User: The target is a DUF1934 domain-containing protein from a Clostridiales bacterium, possibly just one domain of it: MTKNVMISIRGFELGEPGEDITVEAKGDYHYVNGKHYIRYDETTDEPGKVTNNIIKISPNQIEIIKKGVANTTMIFDLDNVTIANYKVPYGQLLLEIDTYLMNIHISDELITVLLNYRLKSNNEVISSNQTEIKVNPDR

The starting binder is a nanobody: QVQLQESGGGLVQAGGSLRLSCAASGNTRSLLIMGWYRQAPGKEREFVAAILRNGNPYYADSVKGRFTISRDNAKNTVYLQMNSLKPEDTAVYYCASGFERYWGQGTQVTVSS

The predicted pose of the binder on its target:
Amino acid sequence: MTKNVMISIRGFELGEPGEDITVEAKGDYHYVNGKHYIRYDETTDEPGKVTNNIIKISPNQIEIIKKGVANTTMIFDLDNVTIANYKVPYGQLLLEIDTYLMNIHISDELITVLLNYRLKSNNEVISSNQTEIKVNPDR
Amino acid sequence: QVQLQESGGGLVQAGGSLRLSCAASGNTRSLLIMGWYRQAPGKEREFVAAILRNGNPYYADSVKGRFTISRDNAKNTVYLQMNSLKPEDTAVYYCASGFERYWGQGTQVTVSS
Repeated sequence: MTKNVMISIRGFELGEPGEDITVEAKGDYHYVNGKHYIRYDETTDEPGKVTNNIIKISPNQIEIIKKGVANTTMIFDLDNVTIANYKVPYGQLLLEIDTYLMNIHISDELITVLLNYRLKSNNEVISSNQTEIKVNPDR
Repeated sequence: QVQLQESGGGLVQAGGSLRLSCAASGNTRSLLIMGWYRQAPGKEREFVAAILRNGNPYYADSVKGRFTISRDNAKNTVYLQMNSLKPEDTAVYYCASGFERYWGQGTQVTVSS
């Protein structure tokens, strides 16, 4: 994988009609201590406001860190229900992440991640989601 | 891509009531939280209320007991019922979603003495 990369993220809610959410960005890639790090920025409706994203890929865990307009850490782990803590102006919003599918493929020419997970609040499922991450060399 | 459109603002006497609406359109099926912010002249924009997709509400202390947020997921619309309005509630009210990624144009609320 090259230092400069192209990132494509496709997300949608399972069982609901509608368009997929797609993010396409340029970013950077690093491999450190057995973990794959992908960094990219997202923009908002407000000029000059961005969210910095870090995707960390471990053998058994995906971590997505958002800092900026959105502030949270999401951990995807097949063996554990995890907590996303969204830092919001009204305090903290705690959502449970229940990951039930995680497929990771890593090669020199392609990284793919497929995640199926439920978001929960107060013991209630609020959405069921699929996320596909693709990382390609930017030559 | 989400578009937010507010309505229901206007002029009201102190002690009166208004109901604001915010309709979301575009790619709305992933909106986990929708809410209201307000900005008075010369002040920073401040949080008013938010509602999670399952109906769980959050309120700023200054509006608790007076304002009620609700949500109709079938219409992708959030409502703010504002009761017992005070001159201090005078502001432009903005709808926001996607953890403040998406913003409406704002609607003016003016509360006269």

What does the site look like?

Advisor: It spans several strands and their neighbouring loops. Target Y86, V88, P89, Y90 and L93 form a largely hydrophobic patch, F12 and I21 offer more nonpolar surface, and E13, E42, D45 and E46 add negative charge. Numbering runs sequentially along each chain, with no antibody scheme. All structures and binding effects here are computed, not measured.

User: What does T28R+I33M do in CDR1?

Advisor: This design is predicted to bind better and becomes the parent sequence, the one that further swaps build on and are compared with. Binder T28 has no stable partner, whereas arginine lies against target E16. Methionine keeps the isoleucine's contact with target Y90 and also reaches L93. Meanwhile, binder R29 gains target G11 but loses its salt bridge to D20. Either swap could account for the improvement.

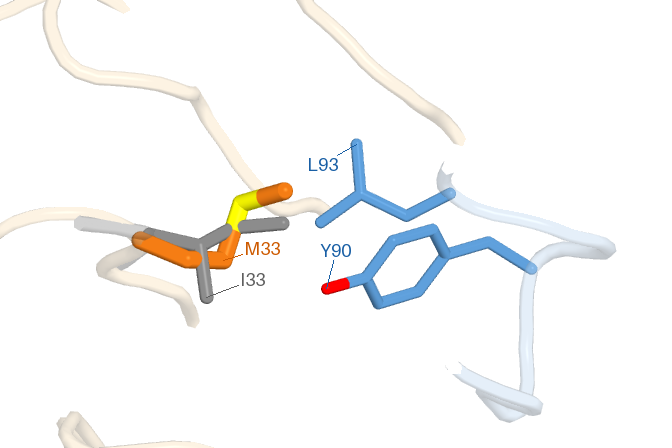
I33M beside target Y90 and L93, with the old side chain gray, the new one orange and target residues blue. Dashes in these pictures mark polar contacts in a single prediction; the text counts only contacts that most of the models share.

User: How about F99V+E100M+R101W in CDR3?

Advisor: It is predicted to bind far worse, and cannot be placed reliably on the target. In the parent sequence, binder F99 rests against target Y86, V88 and L93, while E100 makes only glancing contact. Binder R101 forms a salt bridge with target E42 and hydrogen bonds to the backbone of T43 and D45. Losing both the phenyl ring and the positive charge plausibly undermines this loop.

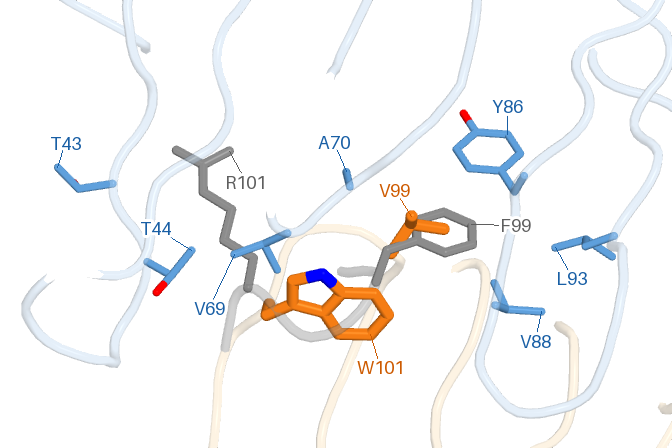
R101W and F99V, overlaid on the parent pose, near target T43, T44, Y86, V88 and L93.

User: And Y102G, also in CDR3?

Advisor: Predicted binding is far worse. Binder Y102 only grazes target D45, so its direct contact explains little. With glycine, however, the salt bridges from binder R101 to target E42 and from binder R45 to target E46 disappear. The tyrosine may help hold CDR3 in shape, which flexible glycine would do poorly.

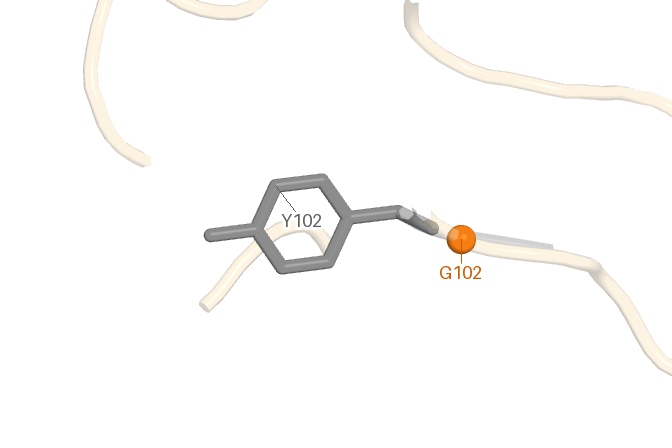
Y102G, with the old binder overlaid on the new pose and no target residue close enough to draw.

User: What happens with Y58R+F99W, in CDR2 and CDR3?

Advisor: The design is predicted to bind much worse. Binder position 58 moves from target Y90 to L93, and the tryptophan keeps target Y86 and gains T72 but loses V88 and L93. The pose shifts, and binder M33 also leaves target Y90. The larger ring may fit the patch poorly, though the missing tyrosine could matter as much.

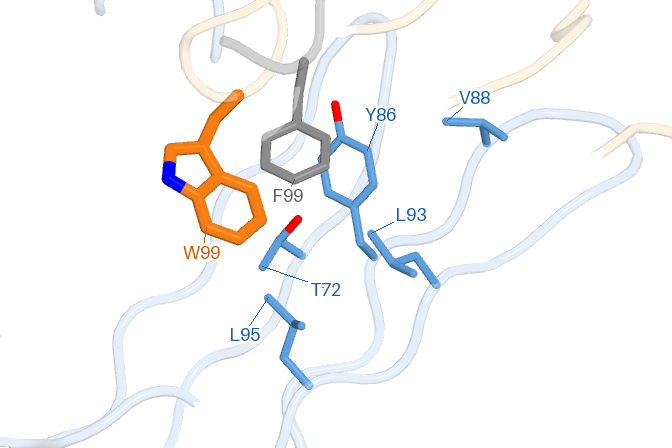
F99W among target T72, Y86, V88, L93 and L95.

User: What about N27F+M33L+Y102R, across CDR1 and CDR3?

Advisor: It is predicted to bind far worse. Binder N27 hydrogen bonds to the backbone of target E19 and touches I21, but phenylalanine finds no lasting partner, nor does binder R102. The leucine keeps target L93 and loses Y90. In the shifted pose, binder R101 gives up its bonds to target E42 and D45. No single swap can be blamed.

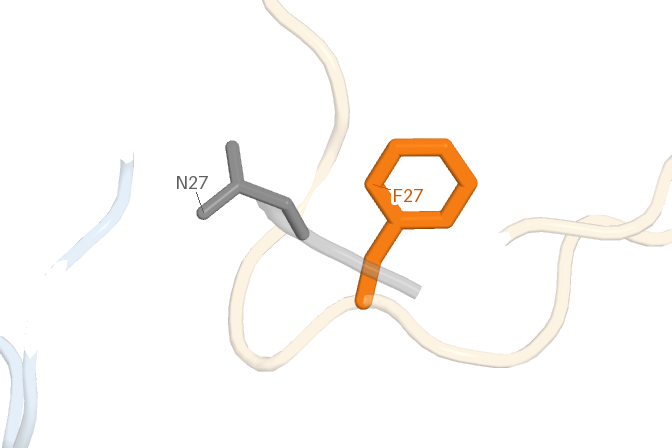
N27F, with the old binder superimposed on the new pose and no target residue within drawing range.

User: How does R29I in CDR1 fare?

Advisor: It is predicted to bind better, so the parent sequence now carries T28R+R29I+I33M. The arginine contacts target G11, F12 and E13 and hydrogen bonds to Y117 and T131. Isoleucine gives up those bonds and settles against target F12, I21 and N129. A compact hydrophobic side chain seems to suit this spot, despite the acidic residues nearby.

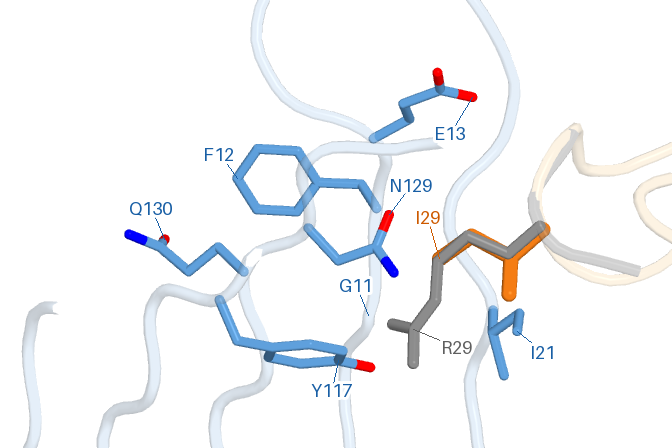
R29I with target G11, F12, E13, I21, Y117 and N129.

User: And I29H+M33V+R53W, in CDR1 and CDR2?

Advisor: This one is predicted to bind worse. The pose shifts, with histidine bonding to target Y86 instead of lying against F12, I21 and N129. Valine keeps target Y90 but loses L93. Tryptophan touches target I126, yet lacks the arginine's hydrogen bond to that backbone and its salt bridge to target E13. Any of these losses could contribute.

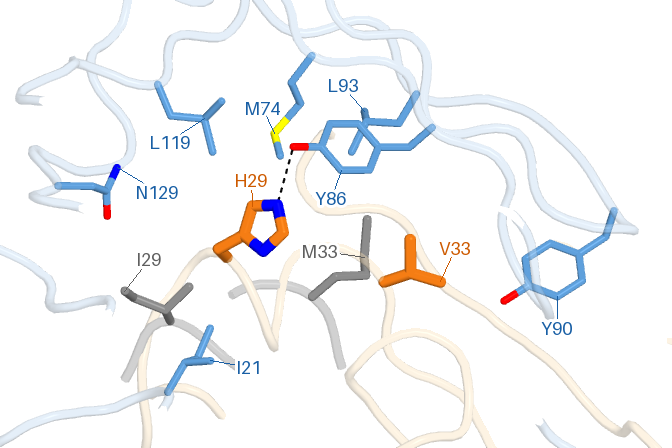
I29H and M33V near target I21, Y86, Y90, L93 and N129.

User: What does the CDR1 reversion M33I do alone?

Advisor: Predicted binding is about the same, and the parent sequence keeps methionine. Both side chains contact target Y90, and only methionine reaches L93, so that extra contact appears to add little here.

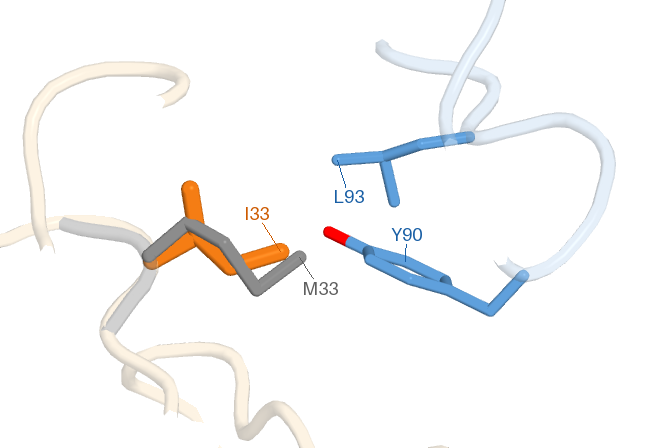
M33I beside target Y90 and L93.

User: What about L52R+Y58S in CDR2?

Advisor: It is predicted to bind far worse, with no dependable placement. In the parent sequence, binder L52 meets target I126 and binder Y58 leans on target Y90. A charged side chain and a small polar one are probably poor substitutes against these hydrophobic surfaces.

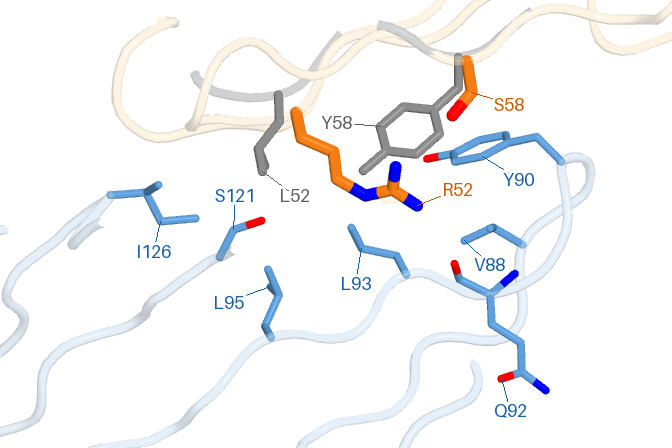
L52R and Y58S, overlaid on the parent pose, near target Y90, L93 and I126.

User: And N27M+L52F+R101N, one swap in each CDR?

Advisor: Binding is predicted to be much worse, and the pose is too uncertain to describe. The swaps replace binder N27 beside target E19 and I21, enlarge the side chain facing target I126, and remove the charge that pairs with target E42. Their separate costs are unknown.

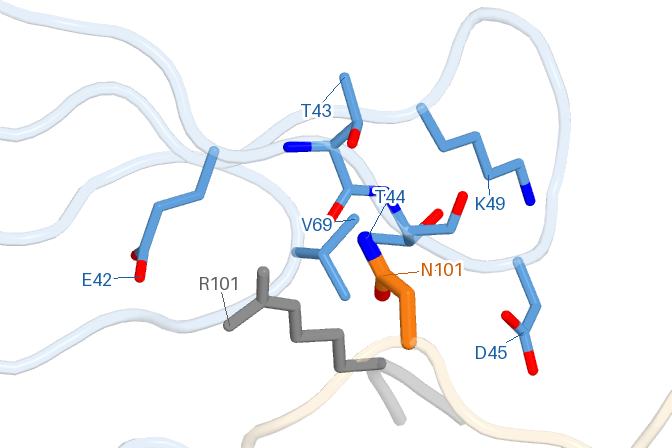
R101N, overlaid on the parent pose, near target E42, T43, T44 and D45.

User: How does R28T+F99P do, in CDR1 and CDR3?

Advisor: It is predicted to bind worse. Threonine trades the arginine's salt bridges with target E13 and E16 for a hydrogen bond to E13. Proline keeps target Y86 but loses V88 and L93, and binder R101 lets go of target T43, T44 and D45. Proline's constrained backbone may distort CDR3, though this pair cannot establish that.

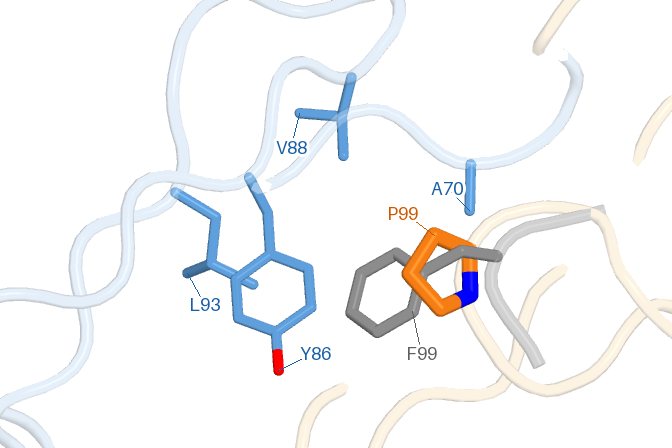
F99P with target A70, Y86, V88 and L93.

User: What does N27K do in CDR1?

Advisor: This swap alone is predicted to make binding far worse, leaving no trustworthy pose. Binder N27 sits against target E19 and I21. Lysine might seem a match for the nearby acids, but the position probably needs a short polar side chain that fits close to the target backbone.

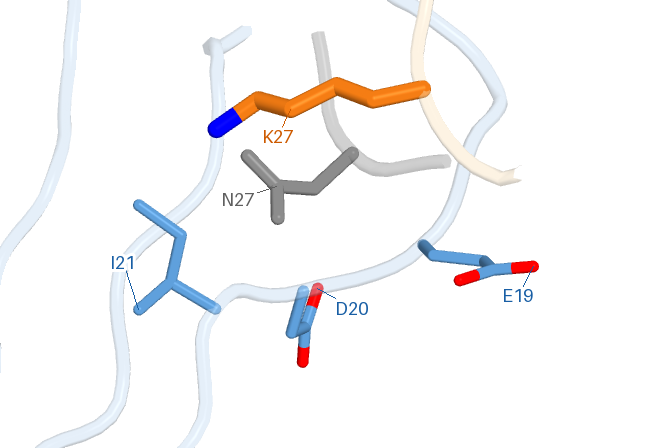
N27K, overlaid on the parent pose, beside target E19, D20 and I21.

User: And R28F+F99E, in CDR1 and CDR3?

Advisor: The design is predicted to bind far worse, in a different pose. Binder F28 lies against target G11, F12, E13, I21 and N129, without the arginine's salt bridges. Glutamate hydrogen bonds to target T72 and the backbone of N71 and K87, but leaves V88 and L93. The new contacts apparently fail to repay the lost charge pairing and hydrophobic packing.

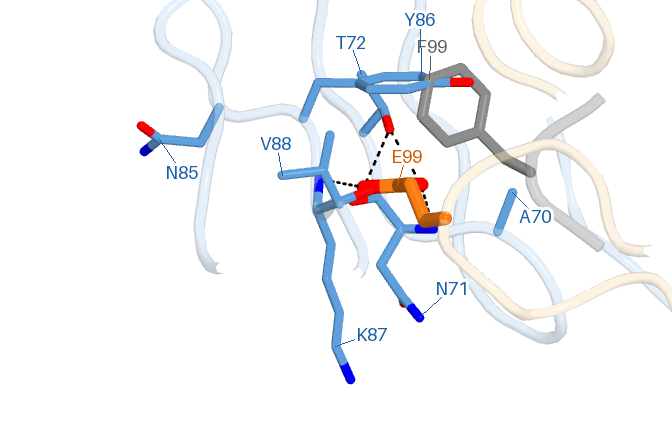
F99E near target N71, T72, Y86, K87 and V88.

User: What about L32Y+F99L, in the same loops?

Advisor: It is predicted to bind much worse, and no convincing pose emerges. Binder L32 only brushes target L119, I126 and S127, but tyrosine may be too bulky there. Leucine at binder position 99 stays hydrophobic, yet lacks the flat ring that meets target Y86, V88 and L93. Either could be responsible.

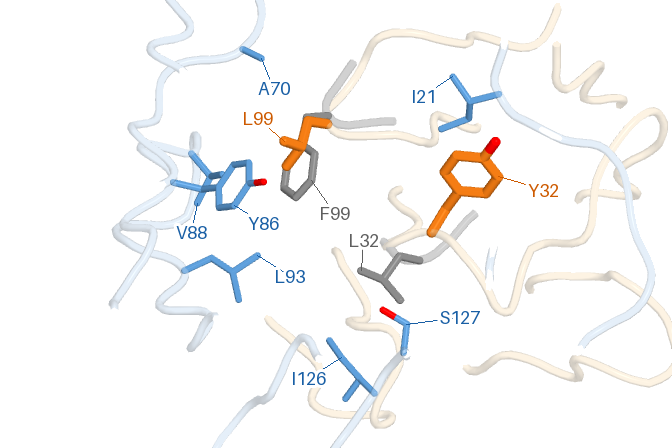
F99L and L32Y, overlaid on the parent pose, near target Y86, V88, L93, I126 and S127.

User: What happens with R28T+S30G+L32I, all in CDR1?

Advisor: It is predicted to bind better, and all three swaps join the parent sequence. Threonine again replaces the salt bridges with a hydrogen bond to target E13. Glycine, like serine, only skims target I21, while isoleucine makes firmer contact with target S127. Binder N27 gains hydrogen bonds to the backbone of target G11 and E19, suggesting that the swaps together seat the loop better. This also hints that proline was the liability in R28T+F99P.

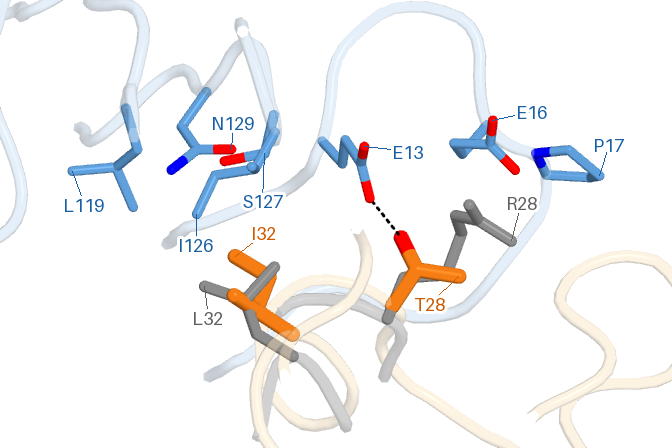
R28T and L32I with target E13, E16, L119, I126 and S127.

User: And L52M+R53Y in CDR2?

Advisor: Predicted binding is far worse. Methionine contacts target L93 instead of I126. Tyrosine lies against target I126, but the arginine's hydrogen bond there and its salt bridge to target E13 are gone. Binder N27 also loses its bond to target G11. The missing charge is a plausible cause, though not isolated.

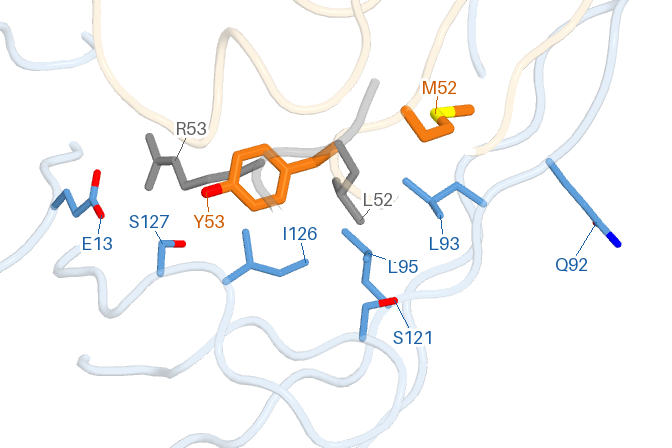
L52M and R53Y near target E13, L93 and I126.

User: How about L52Y+R53G+Y58P in that loop?

Advisor: It is predicted to bind far worse. Binder position 52 again moves from target I126 to L93, and glycine forfeits the arginine's bonds to target E13 and I126. Proline still touches target Y90, but may strain the binder's backbone. Farther away, binder Q1 loses target I21 and T22.

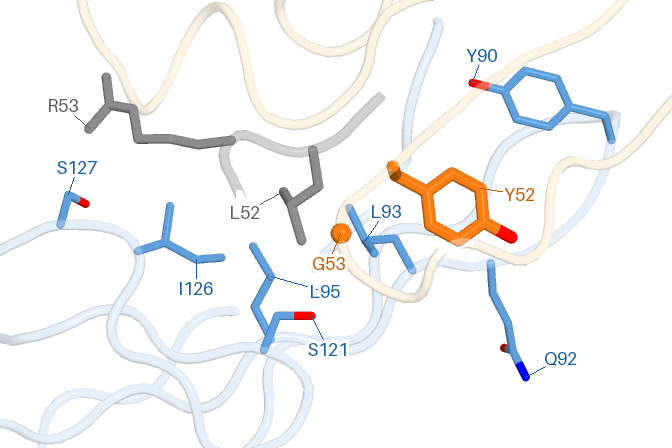
L52Y and R53G near target L93, S121 and I126.

User: What does R53G+Y58E+E100L do, across CDR2 and CDR3?

Advisor: This design is predicted to bind much worse. Leucine sits more closely against target V69 and P89 than binder E100 does. However, glycine loses the arginine's bonds to target E13 and I126, and binder E58 hardly reaches target Y90. Those losses seem to outweigh the added packing.

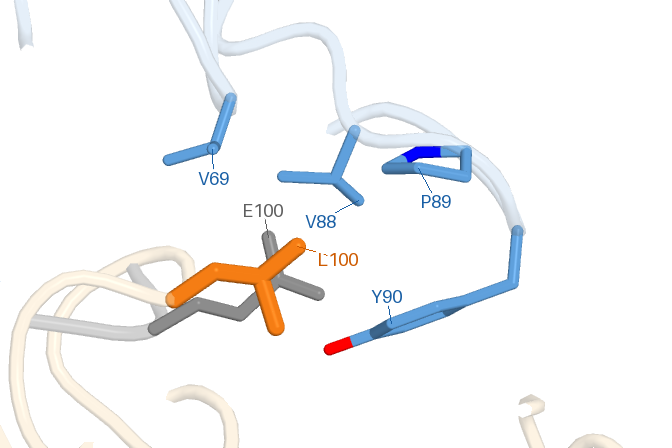
E100L with target V69, V88, P89 and Y90.

User: Which design comes out best overall?

Advisor: The one carrying R29I+S30G+L32I+I33M, with binder position 28 back at threonine. It is predicted to bind far better than the starting nanobody, with a confidently modelled interface.

Its sequence is: QVQLQESGGGLVQAGGSLRLSCAASGNTIGLIMMGWYRQAPGKEREFVAAILRNGNPYYADSVKGRFTISRDNAKNTVYLQMNSLKPEDTAVYYCASGFERYWGQGTQVTVSS

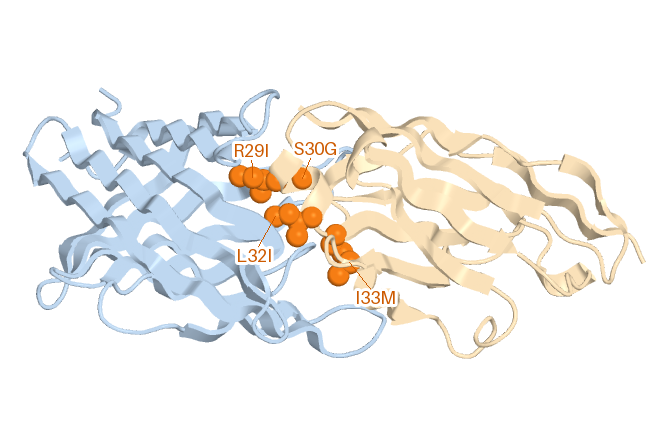
The whole final complex, target pale blue and binder pale orange, with side chains that differ from the start as orange spheres.

User: So what does this target want from a binder?

Advisor: In CDR1, the predictions favor a compact hydrophobic residue at 29 against target F12 and I21, and asparagine at 27 to bond with the target backbone. Binder T28, G30 and I32 are favored as a set, and either methionine or isoleucine serves at 33.

They also favor covering the target's hydrophobic patch with aromatics: binder F99, Y58, and the untested framework residues Y37 and F47. Binder L52 meets target I126, while binder R53 and R101 pair with target E13 and E42. The case for keeping binder L52, R53, Y58, F99 and R101 rests on combined swaps, so their individual weights are uncertain.

The predictions argue against removing those arginines, replacing those rings, putting long or bulky side chains at binder position 27, or swapping binder Y102 for glycine, however little it touches the target.